Student: The target is a putative analog of CcoH from Gammaproteobacteria, possibly just one domain of it: MDNQVSLVAEDYYKKGKGINVDLTKINVARELGLNAAVSSAGDTILIKFQKGQLPHFPALTATFTHRTLPDRDFEKLLTADAKGTYRLILDHDVQGPWFVELQPHDQAWMVQGRVTFPTETEVVLLD

The starting design is a 63-residue minibinder: QEERFESREEIIYKIFDIIDELEKNGLNEEKVRKIIKLLERLRGDRRGRMLQRDFIRVIRRNQ

Co-folded model of the target and the binder:
Amino acid sequence: MDNQVSLVAEDYYKKGKGINVDLTKINVARELGLNAAVSSAGDTILIKFQKGQLPHFPALTATFTHRTLPDRDFEKLLTADAKGTYRLILDHDVQGPWFVELQPHDQAWMVQGRVTFPTETEVVLLD
Amino acid sequence: QEERFESREEIIYKIFDIIDELEKNGLNEEKVRKIIKLLERLRGDRRGRMLQRDFIRVIRRNQ
Repeated sequence: MDNQVSLVAEDYYKKGKGINVDLTKINVARELGLNAAVSSAGDTILIKFQKGQLPHFPALTATFTHRTLPDRDFEKLLTADAKGTYRLILDHDVQGPWFVELQPHDQAWMVQGRVTFPTETEVVLLD
Repeated sequence: QEERFESREEIIYKIFDIIDELEKNGLNEEKVRKIIKLLERLRGDRRGRMLQRDFIRVIRRNQ
């Protein structure tokens, strides 16, 4: 247990100067226990939350950020079906390493994760 | 150390690798200090913000 590494890490994250992300939204997602599972099959990306985590399934802004190529970035507004599954049908290839970010319409929370597409195995976006 | 210019892509991949190492192996002072410096070089970059969030996740899970 290296006290030095704990102090360095806490100083970075608590001082806030180098942090560009809104920690409030991330903290809300963590408190709600939100786990969004992302998978793909053919031209379809599927996003679903584990059963019982949300009282209703809000409209989501899904932001796809390519890890290195900014001209490939895009954003989609998604709504859930009756089972709480969000579906995105692609008109272009979304292959390789991406960041996927989900925020509801009221922007109350945010989840983010790294996903390499295609992925038939579900990847969970964590708080 | 910085005798050659690292491309933005190289910096992003280094940060990615360090995050994975810290998550798998726990926090390491040398690697934590290194990733902080690399993230500073991506200040204002969207991917830098995404990687910073991921690093904070790893810090929190190792507390």

Where do they meet?

Tutor: The binder's third helix runs from the target's strands, around Thr65, Phe99, Gln112 and Arg114, to helical residues such as Tyr12 and Ile26. Its first helix lies by the target's Arg67 loop, and its second by target Val5, Val8 and Tyr12. Every structure and outcome here is computed, not measured.

Student: Taking the best design so far as the baseline each time, does R60Q make a weaker binder?

Tutor: Not weaker, just equivalent in the prediction. Arg60 touches target Tyr13 and hydrogen-bonds to Asn27, but sits near the like-charged Arg30. Glutamine gives up those contacts and hydrogen-bonds to Arg30 instead, apparently an even trade.

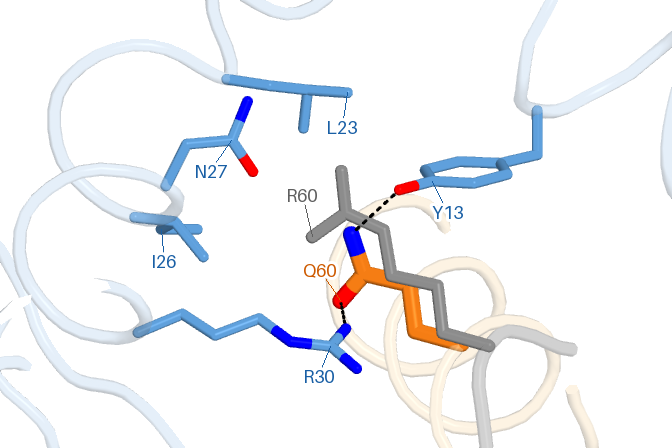
R60Q beside target Tyr13, Asn27 and Arg30, with the old side chain gray, the new one orange and target residues blue. The close-ups each come from a single predicted structure, whose polar contacts are dashed; some don't hold up in repeat predictions, and the text doesn't count them.

Student: How does I36F affect the favourability of binding?

Tutor: It is essentially unaffected in the model. Both hydrophobic side chains rest against target Tyr12. That tyrosine loses a hydrogen bond from binder Gln52 and contact with binder Phe55, perhaps offsetting small gains elsewhere.

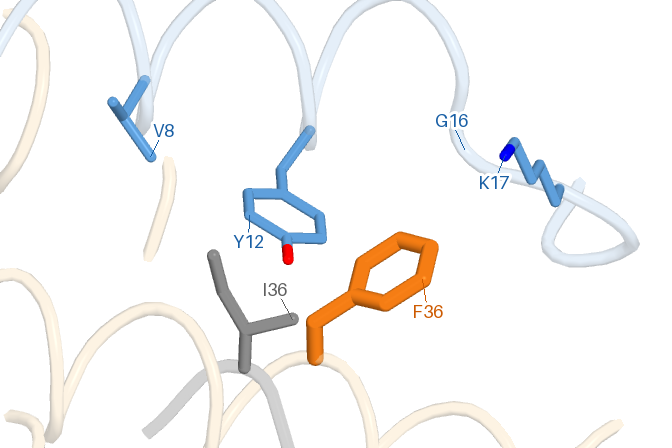
I36F near target Val8 and Tyr12.

Student: What's the verdict on Q52R?

Tutor: Neutral, with predicted binding about unchanged. Arginine keeps glutamine's hydrogen bond to target Tyr12 and its packing against Tyr12 and Ile19. An added bond to the Tyr12 backbone brings no evident benefit.

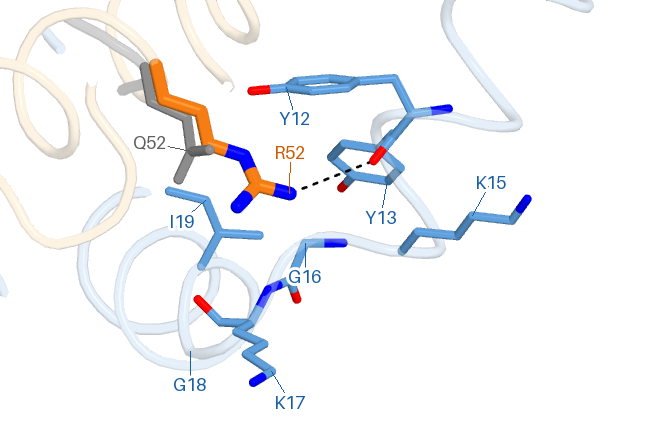
Q52R near target Tyr12 and Ile19.

Student: Do I36Y, R46S and R57W together bring stronger binding?

Tutor: No, predicted binding weakens sharply. In the baseline these positions touch target Tyr12, Thr65 and Leu126, respectively. The candidate has no reliable placement, so contacts cannot tell us which mutation is responsible.

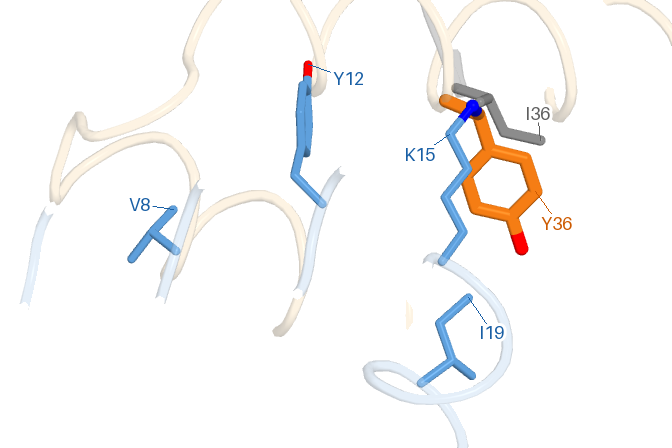
I36Y near target Val8, Tyr12 and Ile19.

Student: Does R47F give the target a stronger partner?

Tutor: No, a weaker one is predicted. Arg47 lies along target Thr65, Arg67 and Pro70, hydrogen-bonds to the His66 backbone and forms a salt bridge with Asp73. The new arrangement is uncertain, but phenylalanine can make neither polar interaction, which probably explains the loss.

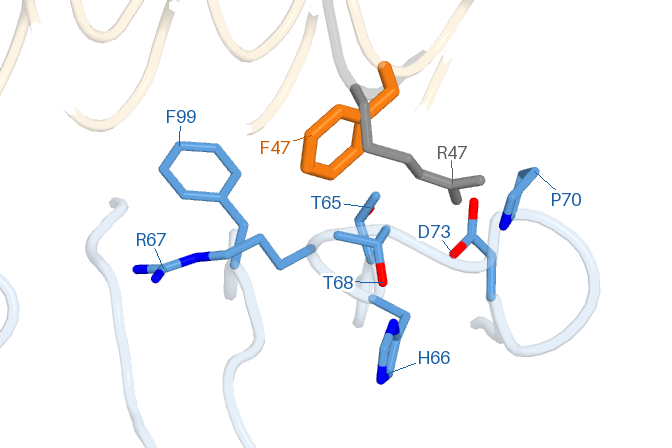
R47F among target Thr65, His66, Arg67, Pro70 and Asp73.

Student: Does the candidate with D20E, L27M and R60N retain less affinity?

Tutor: No, it is expected to retain about the same. Position 20 loses its salt bridge to target Arg114, but binder Glu23 forms one, possibly compensating. Methionine keeps leucine's contact with target Val5. Asn60 only grazes target Tyr13 and Arg30, again suggesting that Arg60 is replaceable.

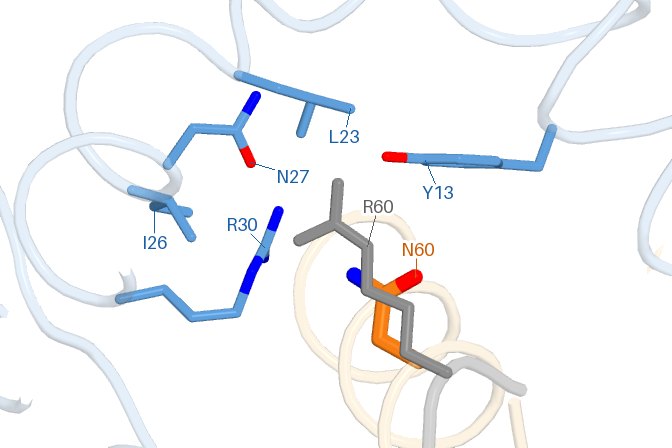
R60N near target Tyr13, Asn27 and Arg30.

Student: Would D54Y weaken the binder?

Tutor: No, the prediction is much the same. Aspartate's salt bridge with target Arg114 gives way to a hydrogen bond, and the ring packs against Arg114 and Asp127. That may make up for the missing charge.

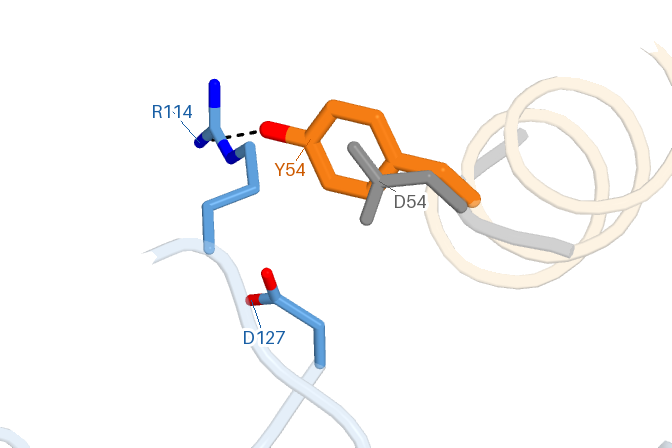
D54Y beside target Arg114 and Asp127.

Student: What happens to the favourability of binding with R61K?

Tutor: Computed binding hardly moves. Arg61 pairs with target Asp127, while the shorter lysine finds no lasting partner. That salt bridge at the end of the helix seems to contribute little.

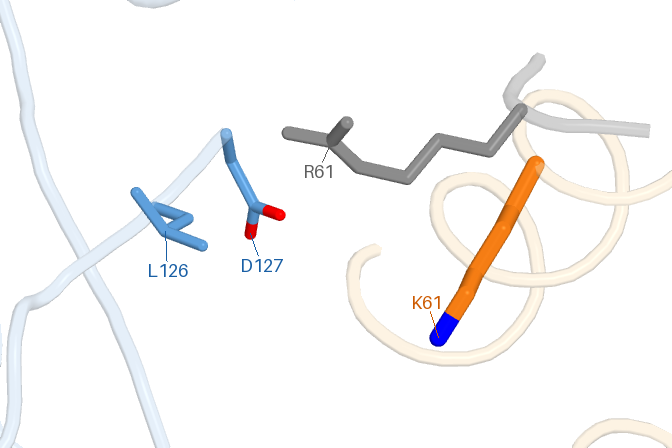
R61K near target Leu126 and Asp127.

Student: And the verdict on R53M?

Tutor: Neutral for predicted binding. Methionine keeps arginine's packing against target Ile26 and Gln112 and adds Val21, so a positive charge seems unnecessary here.

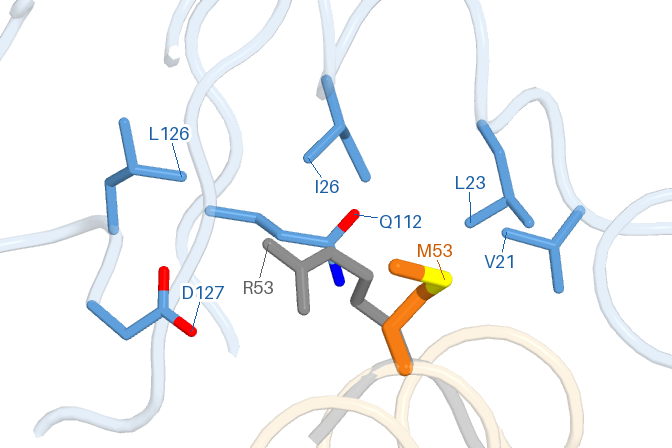
R53M near target Val21, Ile26 and Gln112.

Student: Does E23D bring about stronger binding?

Tutor: No, modelled binding roughly matches the baseline. Neither acid holds a steady contact with the target in this comparison, so shortening the side chain probably changes little.

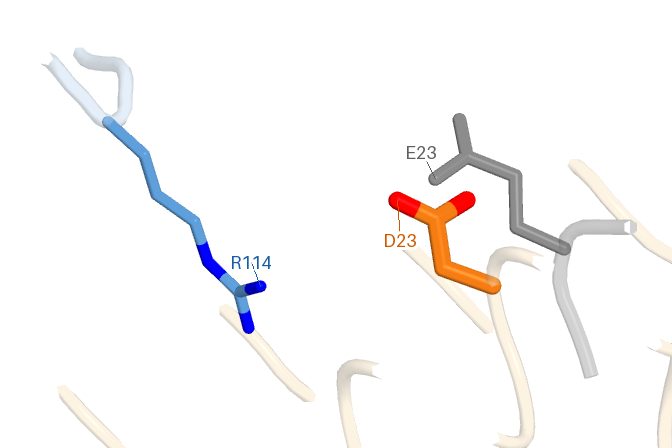
E23D near target Arg114.

Student: Do R33Y, R47W and I59W make a stronger partner?

Tutor: No, a far weaker one is predicted, with no dependable docking. Aromatic rings replace the residues touching target Val8 and Ala9, as well as Arg47, the partner of target Asp73. Losing Arg47 is a plausible cause, given R47F, but the other mutations may contribute.

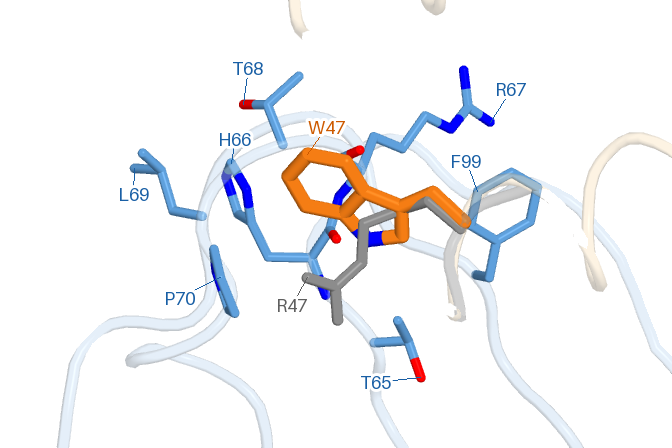
R47W near target Thr65, His66, Arg67 and Pro70, with the candidate laid onto the baseline's pose.

Student: Does E29L retain less affinity?

Tutor: No, about the same is expected. Leucine removes a like-charge approach to target Asp2 and extends contact from Val5 to Gln4 and Val8. Binder Arg33 loses its own contact with Val8, which may cancel the gain.

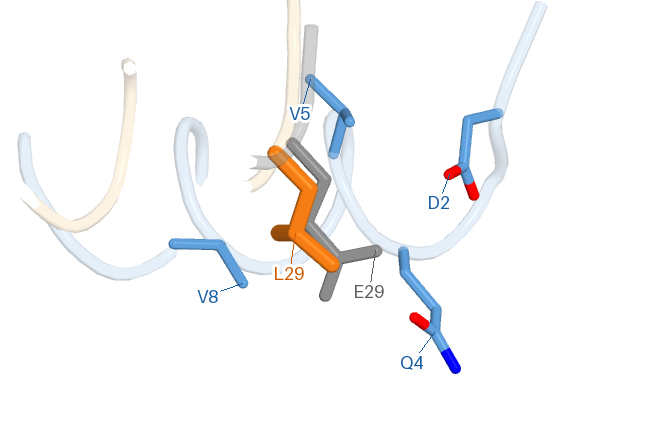
E29L near target Asp2, Gln4, Val5 and Val8.

Student: Is the binder weaker with I12W, L27Y and V32I?

Tutor: Yes, much weaker by prediction. The original residues touch target Thr68, Val5 and Val8, respectively, and each replacement is larger. Crowding is conceivable, but the model settles on no clear complex to show it.

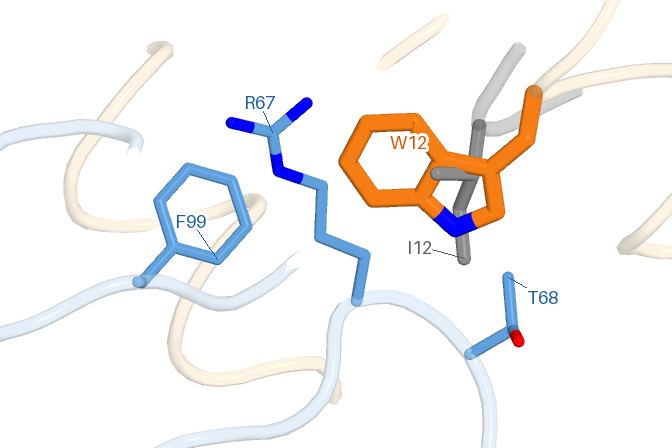
I12W near target Arg67, Thr68 and Phe99, with the candidate laid onto the baseline's pose.

Student: How do R8K, L27Q and M50F affect binding?

Tutor: Its computed favourability stays about level. Position 8 remains without a steady contact, and Gln27 still touches target Val5. Phe50 keeps methionine's packing against target Phe99 and Glu101 and spreads over Gln112, Gly113 and Arg114, but the backbone hydrogen bond to Gln112 disappears. The ring seems tolerated.

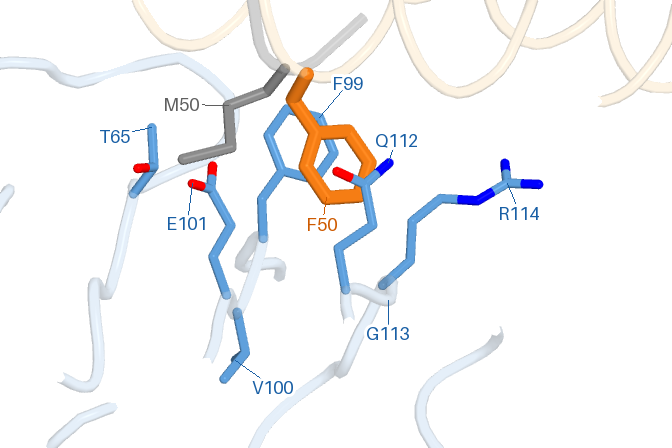
M50F near target Phe99, Glu101, Gln112 and Arg114.

Student: What's the verdict on R53Y?

Tutor: Favourable: predicted binding improves, and this becomes the baseline. Tyrosine keeps the contacts with target Ile26 and Gln112, adds Val21, Leu23 and Met110, and hydrogen-bonds to the Asp22 backbone. Since methionine gave no gain, hydrophobicity alone seems insufficient. The broad ring and its polar tip probably fit this patch more fully.

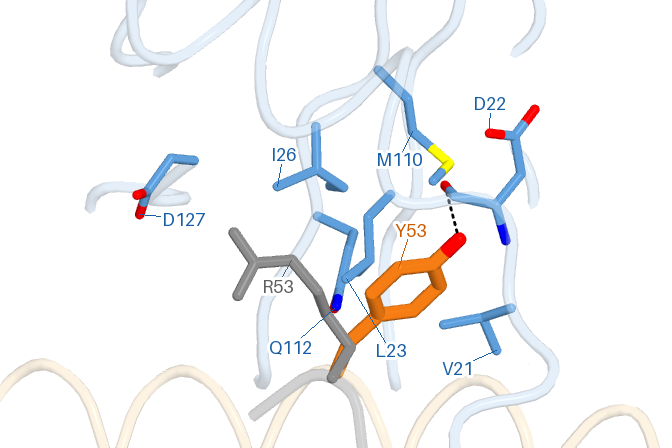
R53Y among target Val21, Asp22, Leu23, Ile26, Met110 and Gln112.

Student: Do F16M, R57L and R60E bring stronger binding than this baseline?

Tutor: No, predicted binding falls steeply. Met16 keeps target Arg67 but swaps Arg114 for Thr68. Arg57, which in this baseline hydrogen-bonds to the target's Gln112 backbone, becomes a leucine that scarcely reaches the target. Glu60 gains a salt bridge with target Arg30 but loses hydrogen bonds to Tyr13 and Asn27. The losses apparently outweigh the new charge pair, though no mutation is isolated.

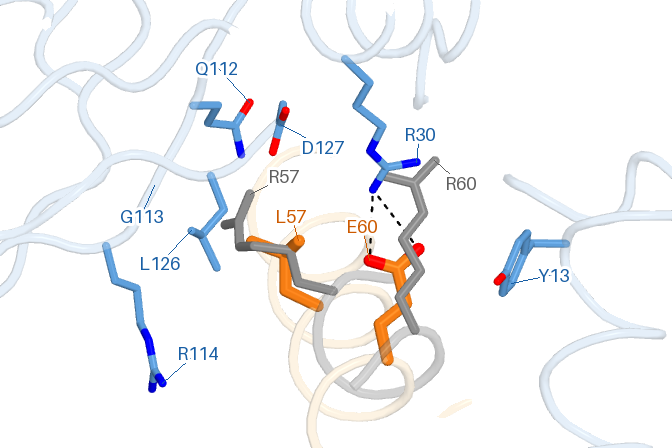
R60E and R57L near target Tyr13, Arg30, Gln112 and Leu126.

Student: Would I36R, Y53R and D54E give the target a stronger partner?

Tutor: No, a weaker one in the model. Position 36 moves from target Tyr12 to Val8, while Glu54 keeps the salt bridge with target Arg114. Arg53 forms salt bridges with target Asp22 and Glu101 but abandons tyrosine's hydrophobic patch. Undoing R53Y probably accounts for some of the decline.

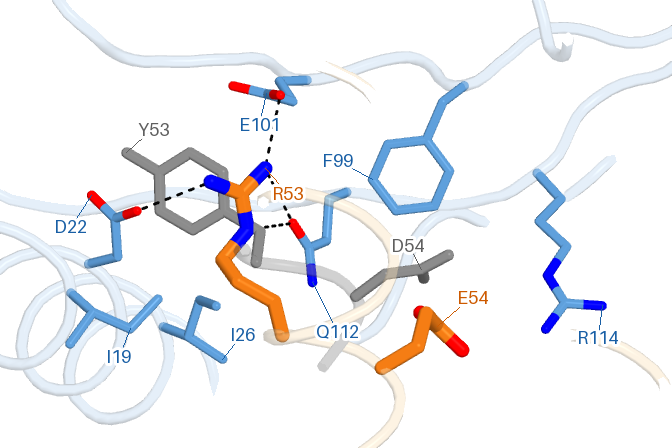
Y53R and D54E near target Asp22, Phe99, Glu101 and Arg114.

Student: Does the candidate with F16I, E23R and D54E retain less affinity?

Tutor: No, it is predicted to hold far more, and it becomes the baseline. Ile16 touches target Arg67 and Arg114, as phenylalanine does. Glu54 preserves aspartate's packing and salt bridge with Arg114, while Arg23 gives up glutamate's bridge to it and just brushes Leu126. Elsewhere, binder Ile12 gains target Arg67, binder Arg47 gains Phe99, and binder Met50's backbone bonds to Gln112. The binder may sit better overall, but these contacts don't explain so large a gain, and no single mutation can take the credit.

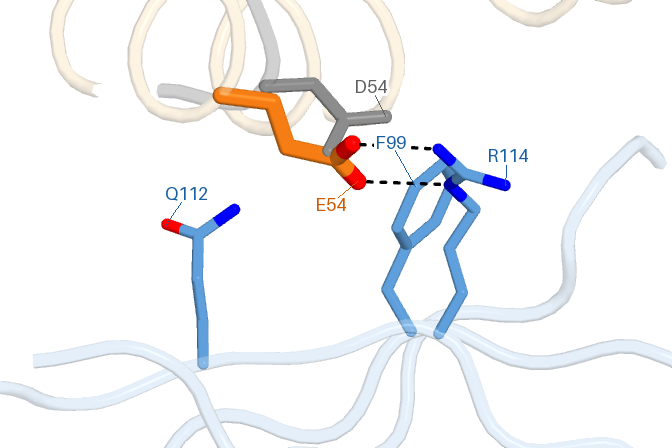
D54E near target Phe99, Gln112 and Arg114.

Student: Do E29I, Y53R and R57L make a weaker binder?

Tutor: Yes, far weaker according to the prediction. Ile29 adds target Val8 to its contacts with Gln4 and Val5. Arg53 again trades the hydrophobic patch for salt bridges to target Asp22 and Glu101. Leu57 makes some packing contacts but loses arginine's hydrogen bonds to target Gln112 and the Asp127 backbone. Since E29L was neutral, positions 53 and 57 are the likelier causes.

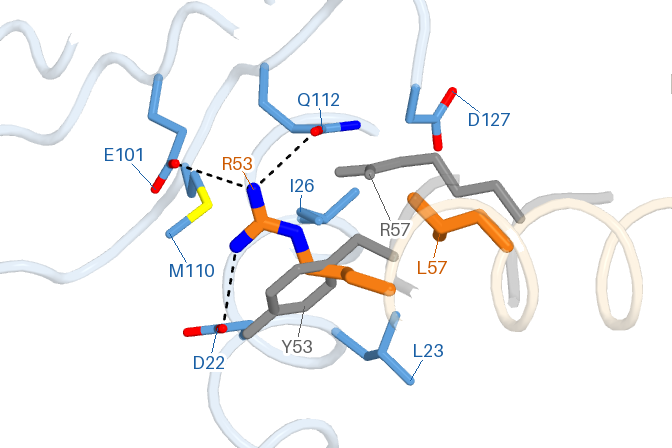
Y53R and R57L near target Asp22, Ile26, Glu101, Gln112 and Asp127.

Student: Which design is best overall?

Tutor: The one carrying R53Y along with F16I, E23R and D54E. It is predicted to bind far better than the start, with a confidently modelled interface: QEERFESREEIIYKIIDIIDELRKNGLNEEKVRKIIKLLERLRGDRRGRMLQYEFIRVIRRNQ

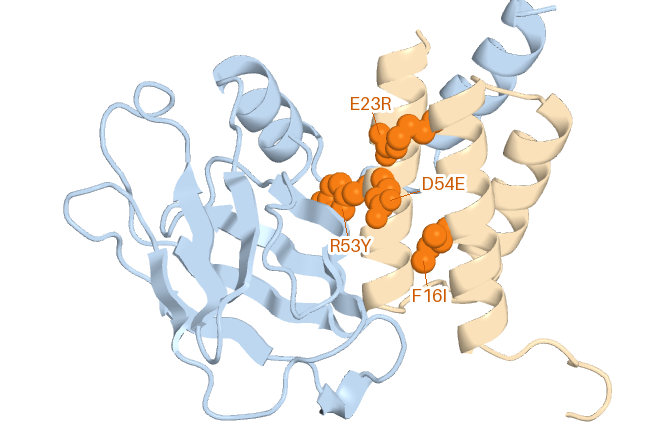
The final complex, with the target pale blue, the binder pale orange and side chains that differ from the start as orange spheres.

Student: So what does this target want from a binder?

Tutor: The predictions favor an interface carried by the third helix. They favor arginine at binder position 47, reaching target Asp73 and the His66 backbone, and tyrosine at 53, covering target Val21, Ile26 and Met110 while bonding to the Asp22 backbone. Arginine at 57, bonding to target Gln112 and Asp127, also looks worth keeping, though it was only replaced alongside other mutations.

Around those, the best design sets hydrophobic Met50 and Leu51 against target Phe99, and Ile36, Phe55 and Ile56 against target Tyr12. The acids Asp20 and Glu54 pair with target Arg114. Ile16, Arg23 and Glu54 are favored as a set, and binder positions 29, 52 and 61 seem forgiving.

The predictions argue against aromatics at 47, returning 53 to arginine, and enlarging several interface residues at once. Above all, they suggest caution about giving up well-placed packing and hydrogen bonds for a new salt bridge.